# Shaping a nanobody against a STAS domain-containing protein

The target is a STAS domain-containing protein: MVDLTLGSTANRDEVMDLFSKIKDAFAAGQDIKLDASAAEDMSPILAQVILSAGRTASDSGHGFTLVSPSPAMIDAFQGYGLFADLMTIPME

The starting nanobody, numbered sequentially like the target: QVQLQESGGGLVQAGGSLRLSCAASGRTISDYNMGWFRKAPGKEREFVAAITWFFGVTYYADSVKGRFAFSRDNAKNTVYLQMNSLKPEDTAVYYCVANKGGSGRVRREEGYDYWGQGTQVTVSS

Backbone model:
């Protein structure tokens, strides 16, 4: 199990860091919990990384769970037309 | 709607190396998980390696881990399997496989919709 946390915002370097941590966790056969309670800003690329992690977890037979996704995160996915895709990811 | 063509197979002495290539056409592979399976005479088809679509995570069968390296080149729509320290038990027909990301398990042959025709690898002692 790997516990990851989103900050309130994420610049390009921080998104790439998250990408690398998710990749490394799956390569190690680890499940992931991503705490999204502090998220205030959600770029399209960050949204894509999160959705792709959900699909990759399914492909790899590992878990990816969103923990306490903030209202701002949910609103952003809804604004991008990605709410249904977001709801395919297990949440706590 | 994806066609896969393997190349690079052949005869090699034990301890040698080969690089297999798989060129895809019909669709770009950027949205696809890619893999390799092999079939030796008298044995079931077995998983060799996979590389996931978005993150590029690689998985290997225990029997090849540390000896084989799987990579992808999305610009050339091609994947490669570098096979080092080859053993006679690696002798098989090697199949390139693909499925769209999110559509099936990458280590199971049932997870793949697209299969190449295969390339023979023969490792002599």
């Amino acid at each position: 199990m790997v516990d990851l946390t989103l900050g309130s915002t994420a610049n390009r370097d921080e998104v790439m860091d998250l990408f690398s941590k998710i990749k490394d966790a799956f390569a190690a056969g680890q499940d992931i919990k991503l705490d999204a309670s502090a998220a205030e800003d959600m770029s399209p690329i960050l949204a894509q990384v999160i959705l792709s992690a959900g699909r990759t977890a399914s492909d790899s037979g590992h878990g990816f769970t969103l923990v306490s996704p903030s209202p701002a995160m949910i609103d952003a996915f809804q604004g991008y037309g990605l709410f249904a895709d977001l709801m395919t990811i297990p949440m706590e | 709607q994806v066609q896969l063509q393997e190349s690079g197979g052949g005869l090699v002495q034990a301890g040698g190396s080969l690089r297999l290539s798989c060129a895809a056409s019909g669709r770009t592979i950027s949205d696809y998980n890619m893999g390799w399976f092999r079939k030796a005479p008298g044995k079931e088809r077995e998983f060799v390696a996979a590389i996931t679509w978005f993150f590029g995570v690689t998985y290997y069968a225990d029997s090849v881990k540390g000896r084989f390296a799987f990579s992808r080149d999305n610009a050339k729509n091609t994947v490669y399997l570098q096979m080092n320290s080859l053993k006679p038990e690696d002798t098989a027909v090697y199949y390139c496989v693909a499925n769209k990301g999110g559509s099936g398990r990458v280590r199971r042959e049932e997870g793949y919709d697209y299969w190449g025709q295969g390339t023979q690898v023969t490792v002599s002692s």

All structures and binding changes described here are computational predictions, not experimental observations.

## CDR2 and CDR3 against the target's helices

Does the binder mutant F54Y+G104L improve, impair or maintain binding?

Prediction: It likely impairs binding severely. In the starting design, which is the template until a mutant beats it, F54 of CDR2 rests against the target's F19, Q48, V49 and S52, while G104 of CDR3 grazes target D59. The mutant cannot be placed reliably on the target. Burying a hydroxyl in that largely nonpolar patch may be costly, but the added leucine could also be responsible.

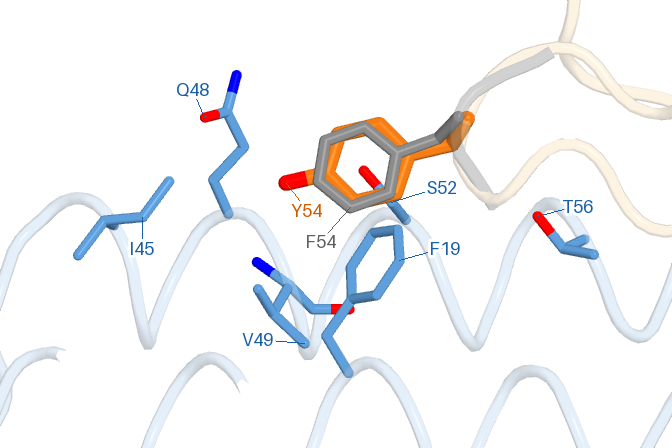
F54Y overlaid on the template's pose near target F19, Q48, V49 and S52, with the old side chain gray, the new one orange and target residues blue. In every panel, a dashed line is a polar contact in that particular model; the discussion ignores those that don't recur across predictions.

Is F54Y+S103P deleterious to binding of the target?

Prediction: Yes, strongly, and no trustworthy complex emerges. The template's S103 makes a backbone hydrogen bond to target D59. Proline has no amide hydrogen and restricts the backbone, so it could disturb this part of CDR3. Tyrosine at binder position 54 is now common to two large losses, which is suggestive without isolating it.

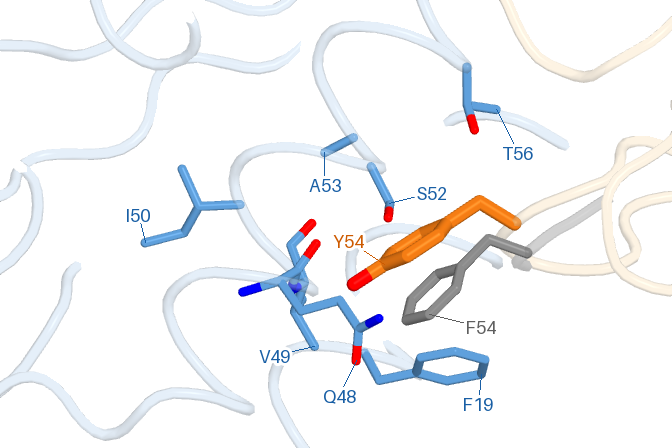
F54Y overlaid on the template's pose, among target F19, Q48, V49, S52 and A53.

Would dropping F54L+G56L+G101S from the panel mean missing a better binder?

Prediction: No, binding declines sharply. Leucine keeps binder position 54 hydrophobic but lacks the flat ring that meets target F19 and V49. The template's G56 only brushes target K23, as its G101 does target R55 and D59. Without a dependable structure of the mutant complex, contacts cannot tell us which edit matters.

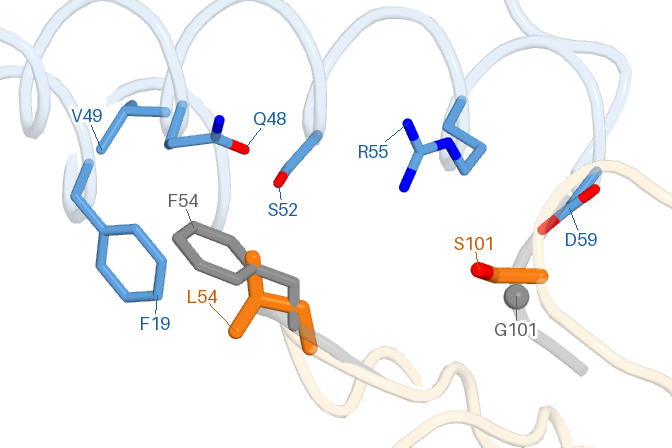
F54L and G101S with target F19, Q48, V49, S52, R55 and D59.

What does T52I+V57P+G101S do to the binder's affinity for the target?

Prediction: It lowers it. Binder T52 touches only target T56, whereas isoleucine also reaches D59 and S60. Proline at binder position 57 keeps target F26 but trades K23 and A27 for T56, and binder S101 stays marginal. Nearby, binder F55 gains target F26, but binder W53 loses target S52 and R55, and binder F54 loses target Q48. The new contacts may come at the price of a less well seated CDR2.

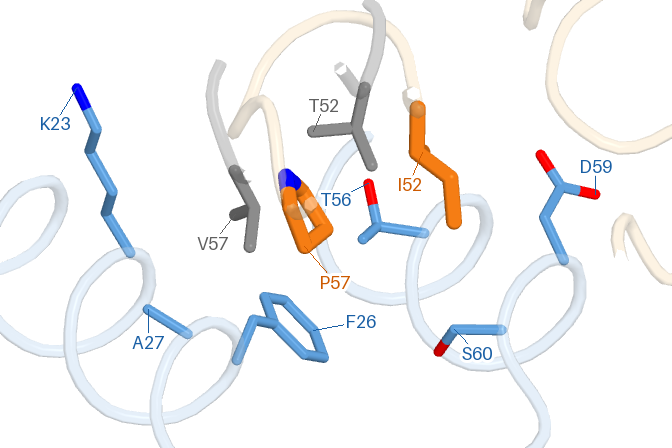
V57P and T52I with target K23, F26, A27, T56, D59 and S60.

Would V57I+G102H bind the target more weakly than the template, or more strongly?

Prediction: Much more weakly, most likely, with no clear binding arrangement. The template's V57 fits against target K23, F26 and A27, and its G102 backbone hydrogen-bonds to target D59. Both edits add bulk where the chains already meet, so crowding is a plausible cause.

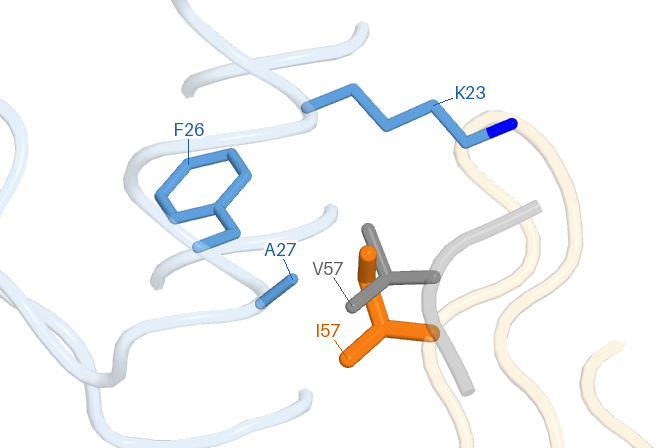
V57I beside target K23, F26 and A27.

## Around the target's F26 and S60

Does W53N+Y59N make the binder–target association less stable?

Prediction: Yes, far less stable. In the template, W53 lies against target S52 and R55, while Y59 leans on target S60 and hydrogen-bonds to both S60 and the backbone of F26. The mutant's placement is uncertain. Asparagine can form hydrogen bonds too, but probably cannot span the distance that tyrosine does.

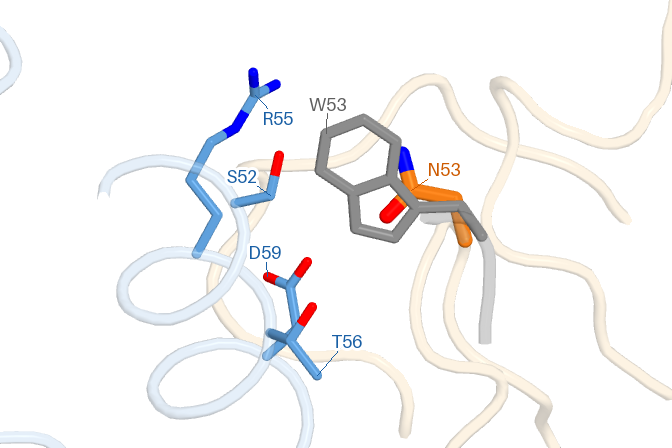
W53N beside target S52, R55, T56 and D59.

Can you estimate whether V57L+Y59V improves, impairs or maintains binding?

Prediction: It likely impairs binding greatly, leaving no credible complex. Leucine changes the shape that binder position 57 presents to target K23, F26 and A27. Valine at binder position 59 has neither the ring nor the hydroxyl that engaged target S60, so hydrophobic character alone may not suit this edge.

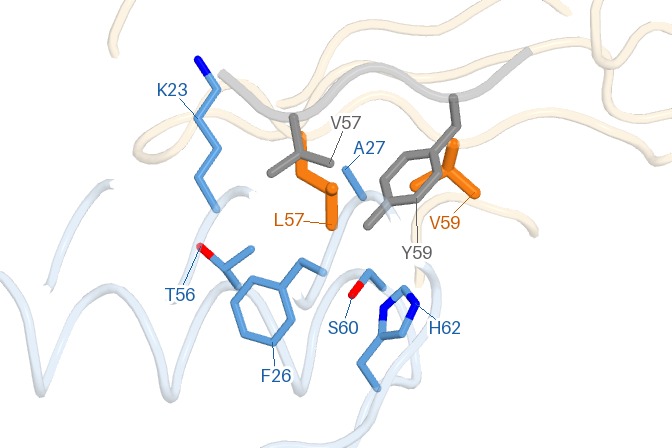
V57L and Y59V with target K23, F26, A27, S60 and H62.

Is Y59N+S103D harmful to binding?

Prediction: Yes, very harmful. Binder position 59 again loses its long reach toward target F26 and S60. Aspartate replaces binder S103, whose backbone bonds to target D59, and may bring two negative charges together. The modelled complex is too uncertain to confirm either explanation.

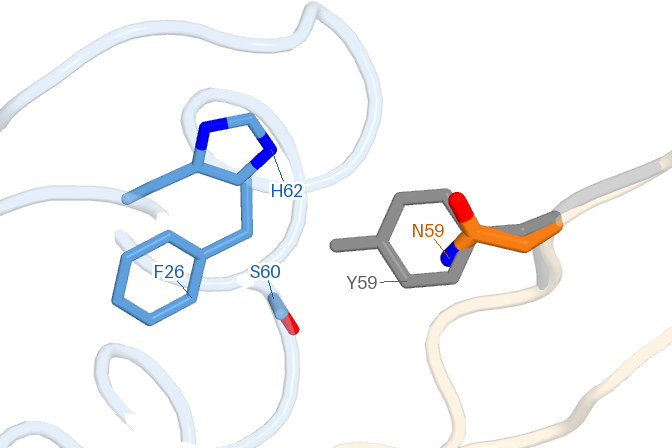
Y59N overlaid on the template's pose, near target F26, S60 and H62.

If we left T28S+G101P+V106I out of the panel, would we miss a better binder?

Prediction: Yes, it binds better, and all three edits enter the template. Binder P101 now rests on target R55, which glycine only skimmed. Binder I106 keeps valine's backbone-to-backbone hydrogen bond and packing with target D59, and extends to S60. Binder position 28 has no lasting contact before or after.

Elsewhere, binder F55 gains target F26, binder Y59 trades its hydrogen bond to the target's F26 backbone for one to H62, and binder S103 loses its bond to target D59. A stiffer CDR3 with more nonpolar surface may explain the gain, though no single edit can claim it.

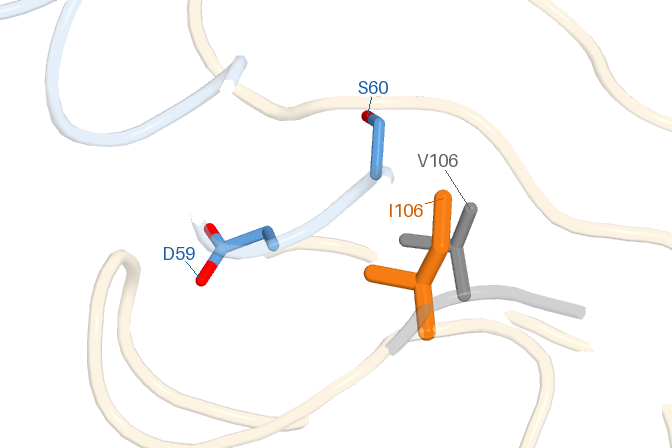
V106I beside target D59 and S60.

## The patch around the target's F19 and K23

How does F54E+S103D+R107F change affinity for the target?

Prediction: It lowers it greatly relative to the new template. Binder E54 holds on to target F19 and S52 but loses Q48 and V49, and a carboxylate probably pays heavily for shedding water there. Binder D103, like serine, just grazes target D59. Binder F107 packs against target S60 where arginine hydrogen-bonded to its backbone, and binder R105 loses a hydrogen bond to the target's S58 backbone.

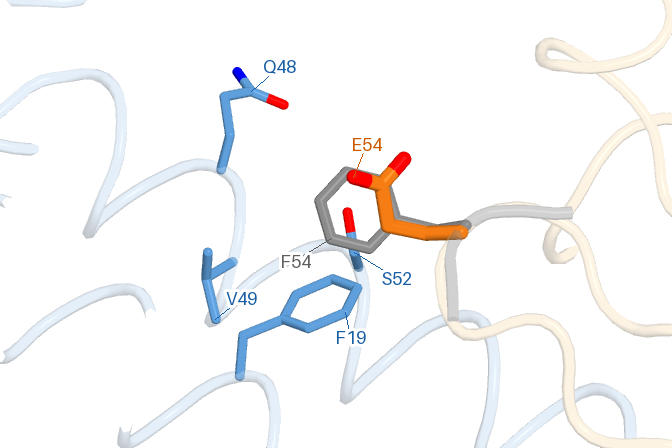
F54E with target F19, Q48, V49 and S52.

Would V57Y+G104P bind more weakly or more strongly than the template?

Prediction: Far more weakly, most likely. The template's V57 sits against target F26 and A27, where tyrosine may be too large. Its G104 hardly meets target D59, but proline there could bend CDR3 away from a useful shape. No reliable pose is available to test these ideas.

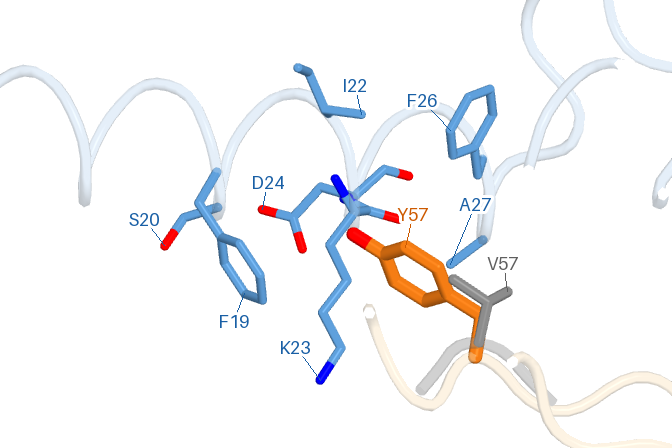
V57Y overlaid on the template's pose, near target K23, D24, F26 and A27.

Does F55S+P101G+G111S destabilize the association?

Prediction: Yes, drastically, and the binder finds no convincing position. The template's F55 nestles among target F19, I22, K23, F26, S52, A53 and T56, with a backbone hydrogen bond to K23. Serine would presumably leave much of that space empty. The mutant also gives up the proline that meets target R55, while binder G111 has no persistent contact to lose.

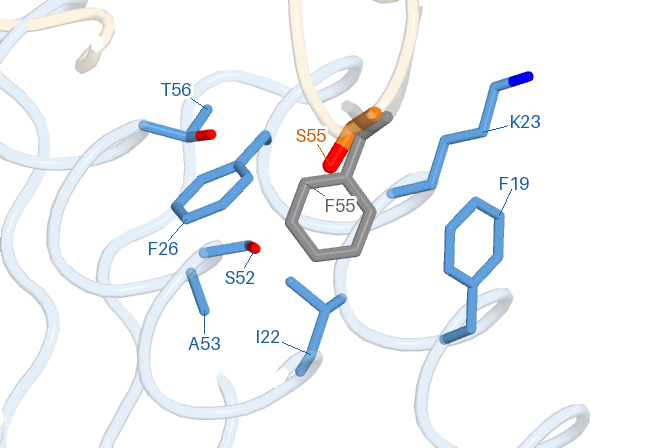
F55S overlaid on the template's pose, among target F19, I22, K23, F26, S52, A53 and T56.

Is F54L+G104D+I106G likely to improve, impair or maintain binding?

Prediction: It likely impairs binding badly. Binder L54 retains target F19 and S52 but not Q48 and V49. Binder G106 loses isoleucine's packing and backbone bond to target D59, and binder D104 lacks even glycine's faint contact. Binder V57, Y59 and R107 find new contacts, yet the hydrogen bonds from binder N33 to target D59 and from binder F55 to target K23 disappear, suggesting that the whole interface shifts.

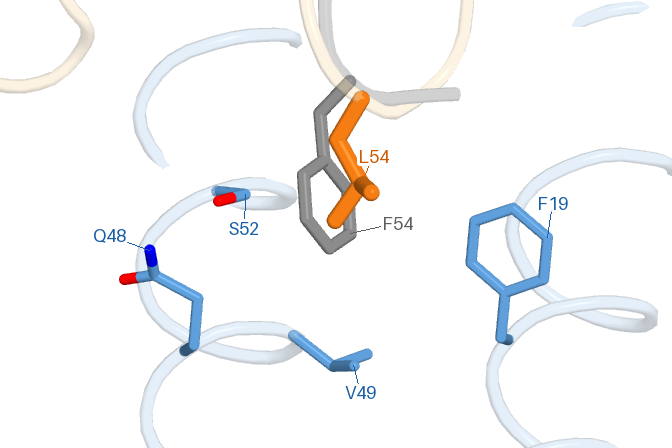
F54L with target F19, Q48, V49 and S52.

## The target's D59 and the rim of the site

Is N33S+P101T+R105D deleterious to binding?

Prediction: Yes, highly deleterious. In CDR1, S33 fails to keep asparagine's hydrogen bond to target D59, perhaps because it is shorter. Binder T101 only skims target R55, and binder D105 loses arginine's contacts with target G61 and the S58 backbone. The backbone bond from binder G102 to target D59 goes too, as does the contact of binder I106 with target S60.

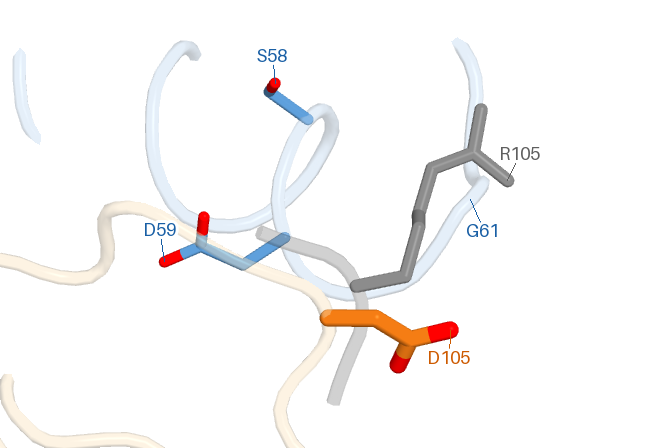
R105D beside target S58, D59 and G61.

Would omitting N33R+I106E from the panel cost us a better binder?

Prediction: No, binding declines steeply. Binder R33 replaces a hydrogen bond with a salt bridge to target D59, and CDR3 gains backbone bonds to target S58 and D59. However, binder E106 loses target S60 and stays against D59, where like charges may repel. Binder F55, Y59 and R105 also lose their hydrogen bonds to target K23, H62 and S58, respectively. An attractive new charge pair does not guarantee a better interface.

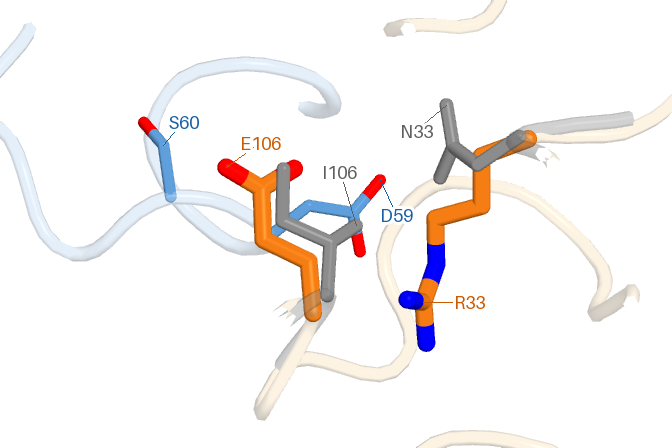
I106E and N33R with target D59 and S60.

What does G56K+P101N do to affinity?

Prediction: It lowers it substantially. Binder K56 grazes target K23 as glycine did, but now places a positive charge near another. Binder N101 only brushes target R55 and D59, while binder R105 and I106 lose their holds on target S58 and S60, respectively. Repulsion, a looser CDR3 without proline, or both could be responsible.

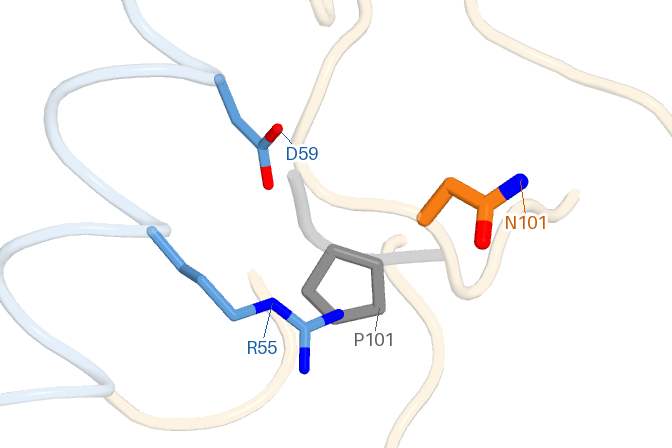
P101N beside target R55 and D59.

Would G56F+Y59R be a weaker binder than the template, or a stronger one?

Prediction: Weaker, most likely. Binder R59 preserves the hydrogen bond to target H62 but loses tyrosine's bond and packing with S60. Binder F56 remains peripheral to target K23 despite its size. CDR2 gains contacts with target T56, but its F54 leaves target Q48 and V49, and its F55 loses the backbone bond to target K23. The tyrosine may help hold this loop in register.

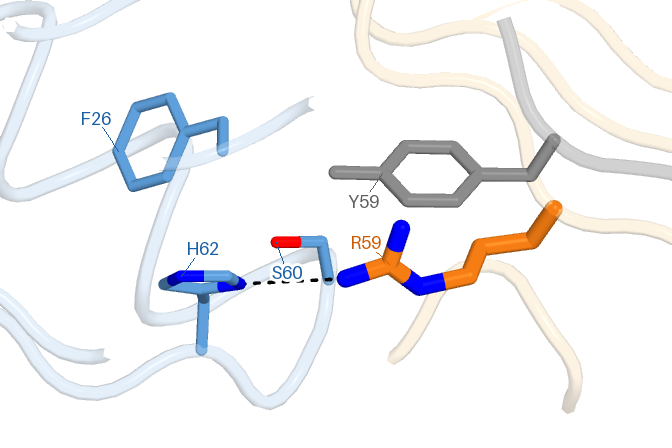
Y59R with target F26, S60 and H62.

Does N33Y+G102S make the complex less stable?

Prediction: Yes, much less stable, with no well-defined binding mode. The template's N33 and the backbone of its G102 both hydrogen-bond to target D59. Enlarging the two together may crowd that aspartate or distort the loops around it.

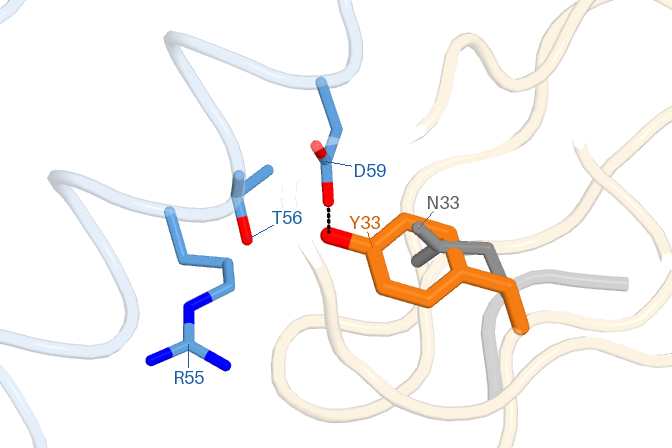
N33Y beside target R55, T56 and D59.

Would you expect W53N+G56D to improve, impair or maintain binding?

Prediction: It likely improves binding, and both edits join the template. Binder W53 lay against target S52, whereas N53 just brushes target T56. Binder D56, like glycine, scarcely touches target K23. These contacts do not explain the gain, although attraction between the aspartate and lysine could act at a distance. W53N also appeared in the much weaker W53N+Y59N, which casts suspicion on Y59N there, though the templates differ.

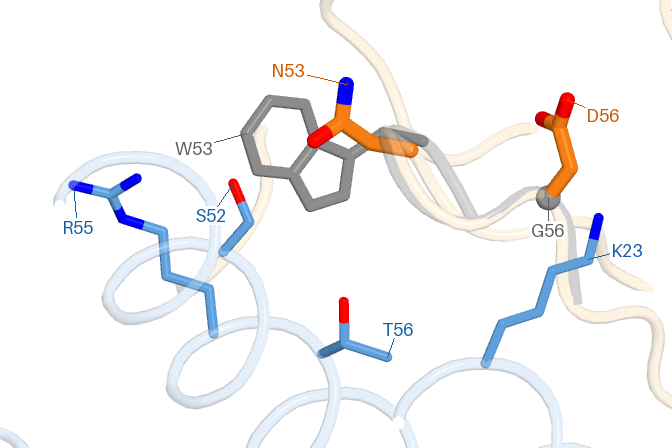
W53N and G56D with target K23, S52, R55 and T56.

## The interface as a whole

The best design is T28S+W53N+G56D+G101P+V106I. It is predicted to bind far better than the starting nanobody, and its interface is modelled with confidence.

Its sequence: QVQLQESGGGLVQAGGSLRLSCAASGRSISDYNMGWFRKAPGKEREFVAAITNFFDVTYYADSVKGRFAFSRDNAKNTVYLQMNSLKPEDTAVYYCVANKPGSGRIRREEGYDYWGQGTQVTVSS

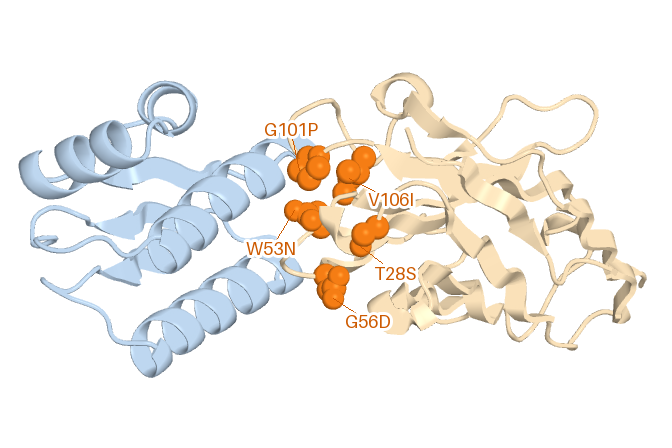
The final complex, with the target pale blue, the binder pale orange and the side chains that differ from the start as orange spheres.

The predictions favor a hydrophobic center in CDR2. Binder F54 covers target F19, Q48, V49 and S52, and binder F55 fits between the target's F19–F26 and S52–T56 helical stretches. Compact binder residues flank them, T52 on target T56 and V57 on target F26 and A27. Binder Y59 supplies both a ring and a hydroxyl for target S60 and H62.

Around target D59, they favor neutral hydrogen-bond partners: the binder's N33 and the backbones of its G102 and I106. Binder P101 adds packing on target R55, the I106 side chain reaches target S60, and binder R105 bonds to the target's S58 backbone. At the rim, the smaller, polar N53 and acidic D56 of the binder are favored as a pair.

The predictions argue against replacing the binder's F54, F55 or Y59, enlarging its N33, V57 or G102, removing its P101, or adding acidic CDR3 residues near target D59. Because every mutant combines edits, each of these preferences is an inference from the combinations tried.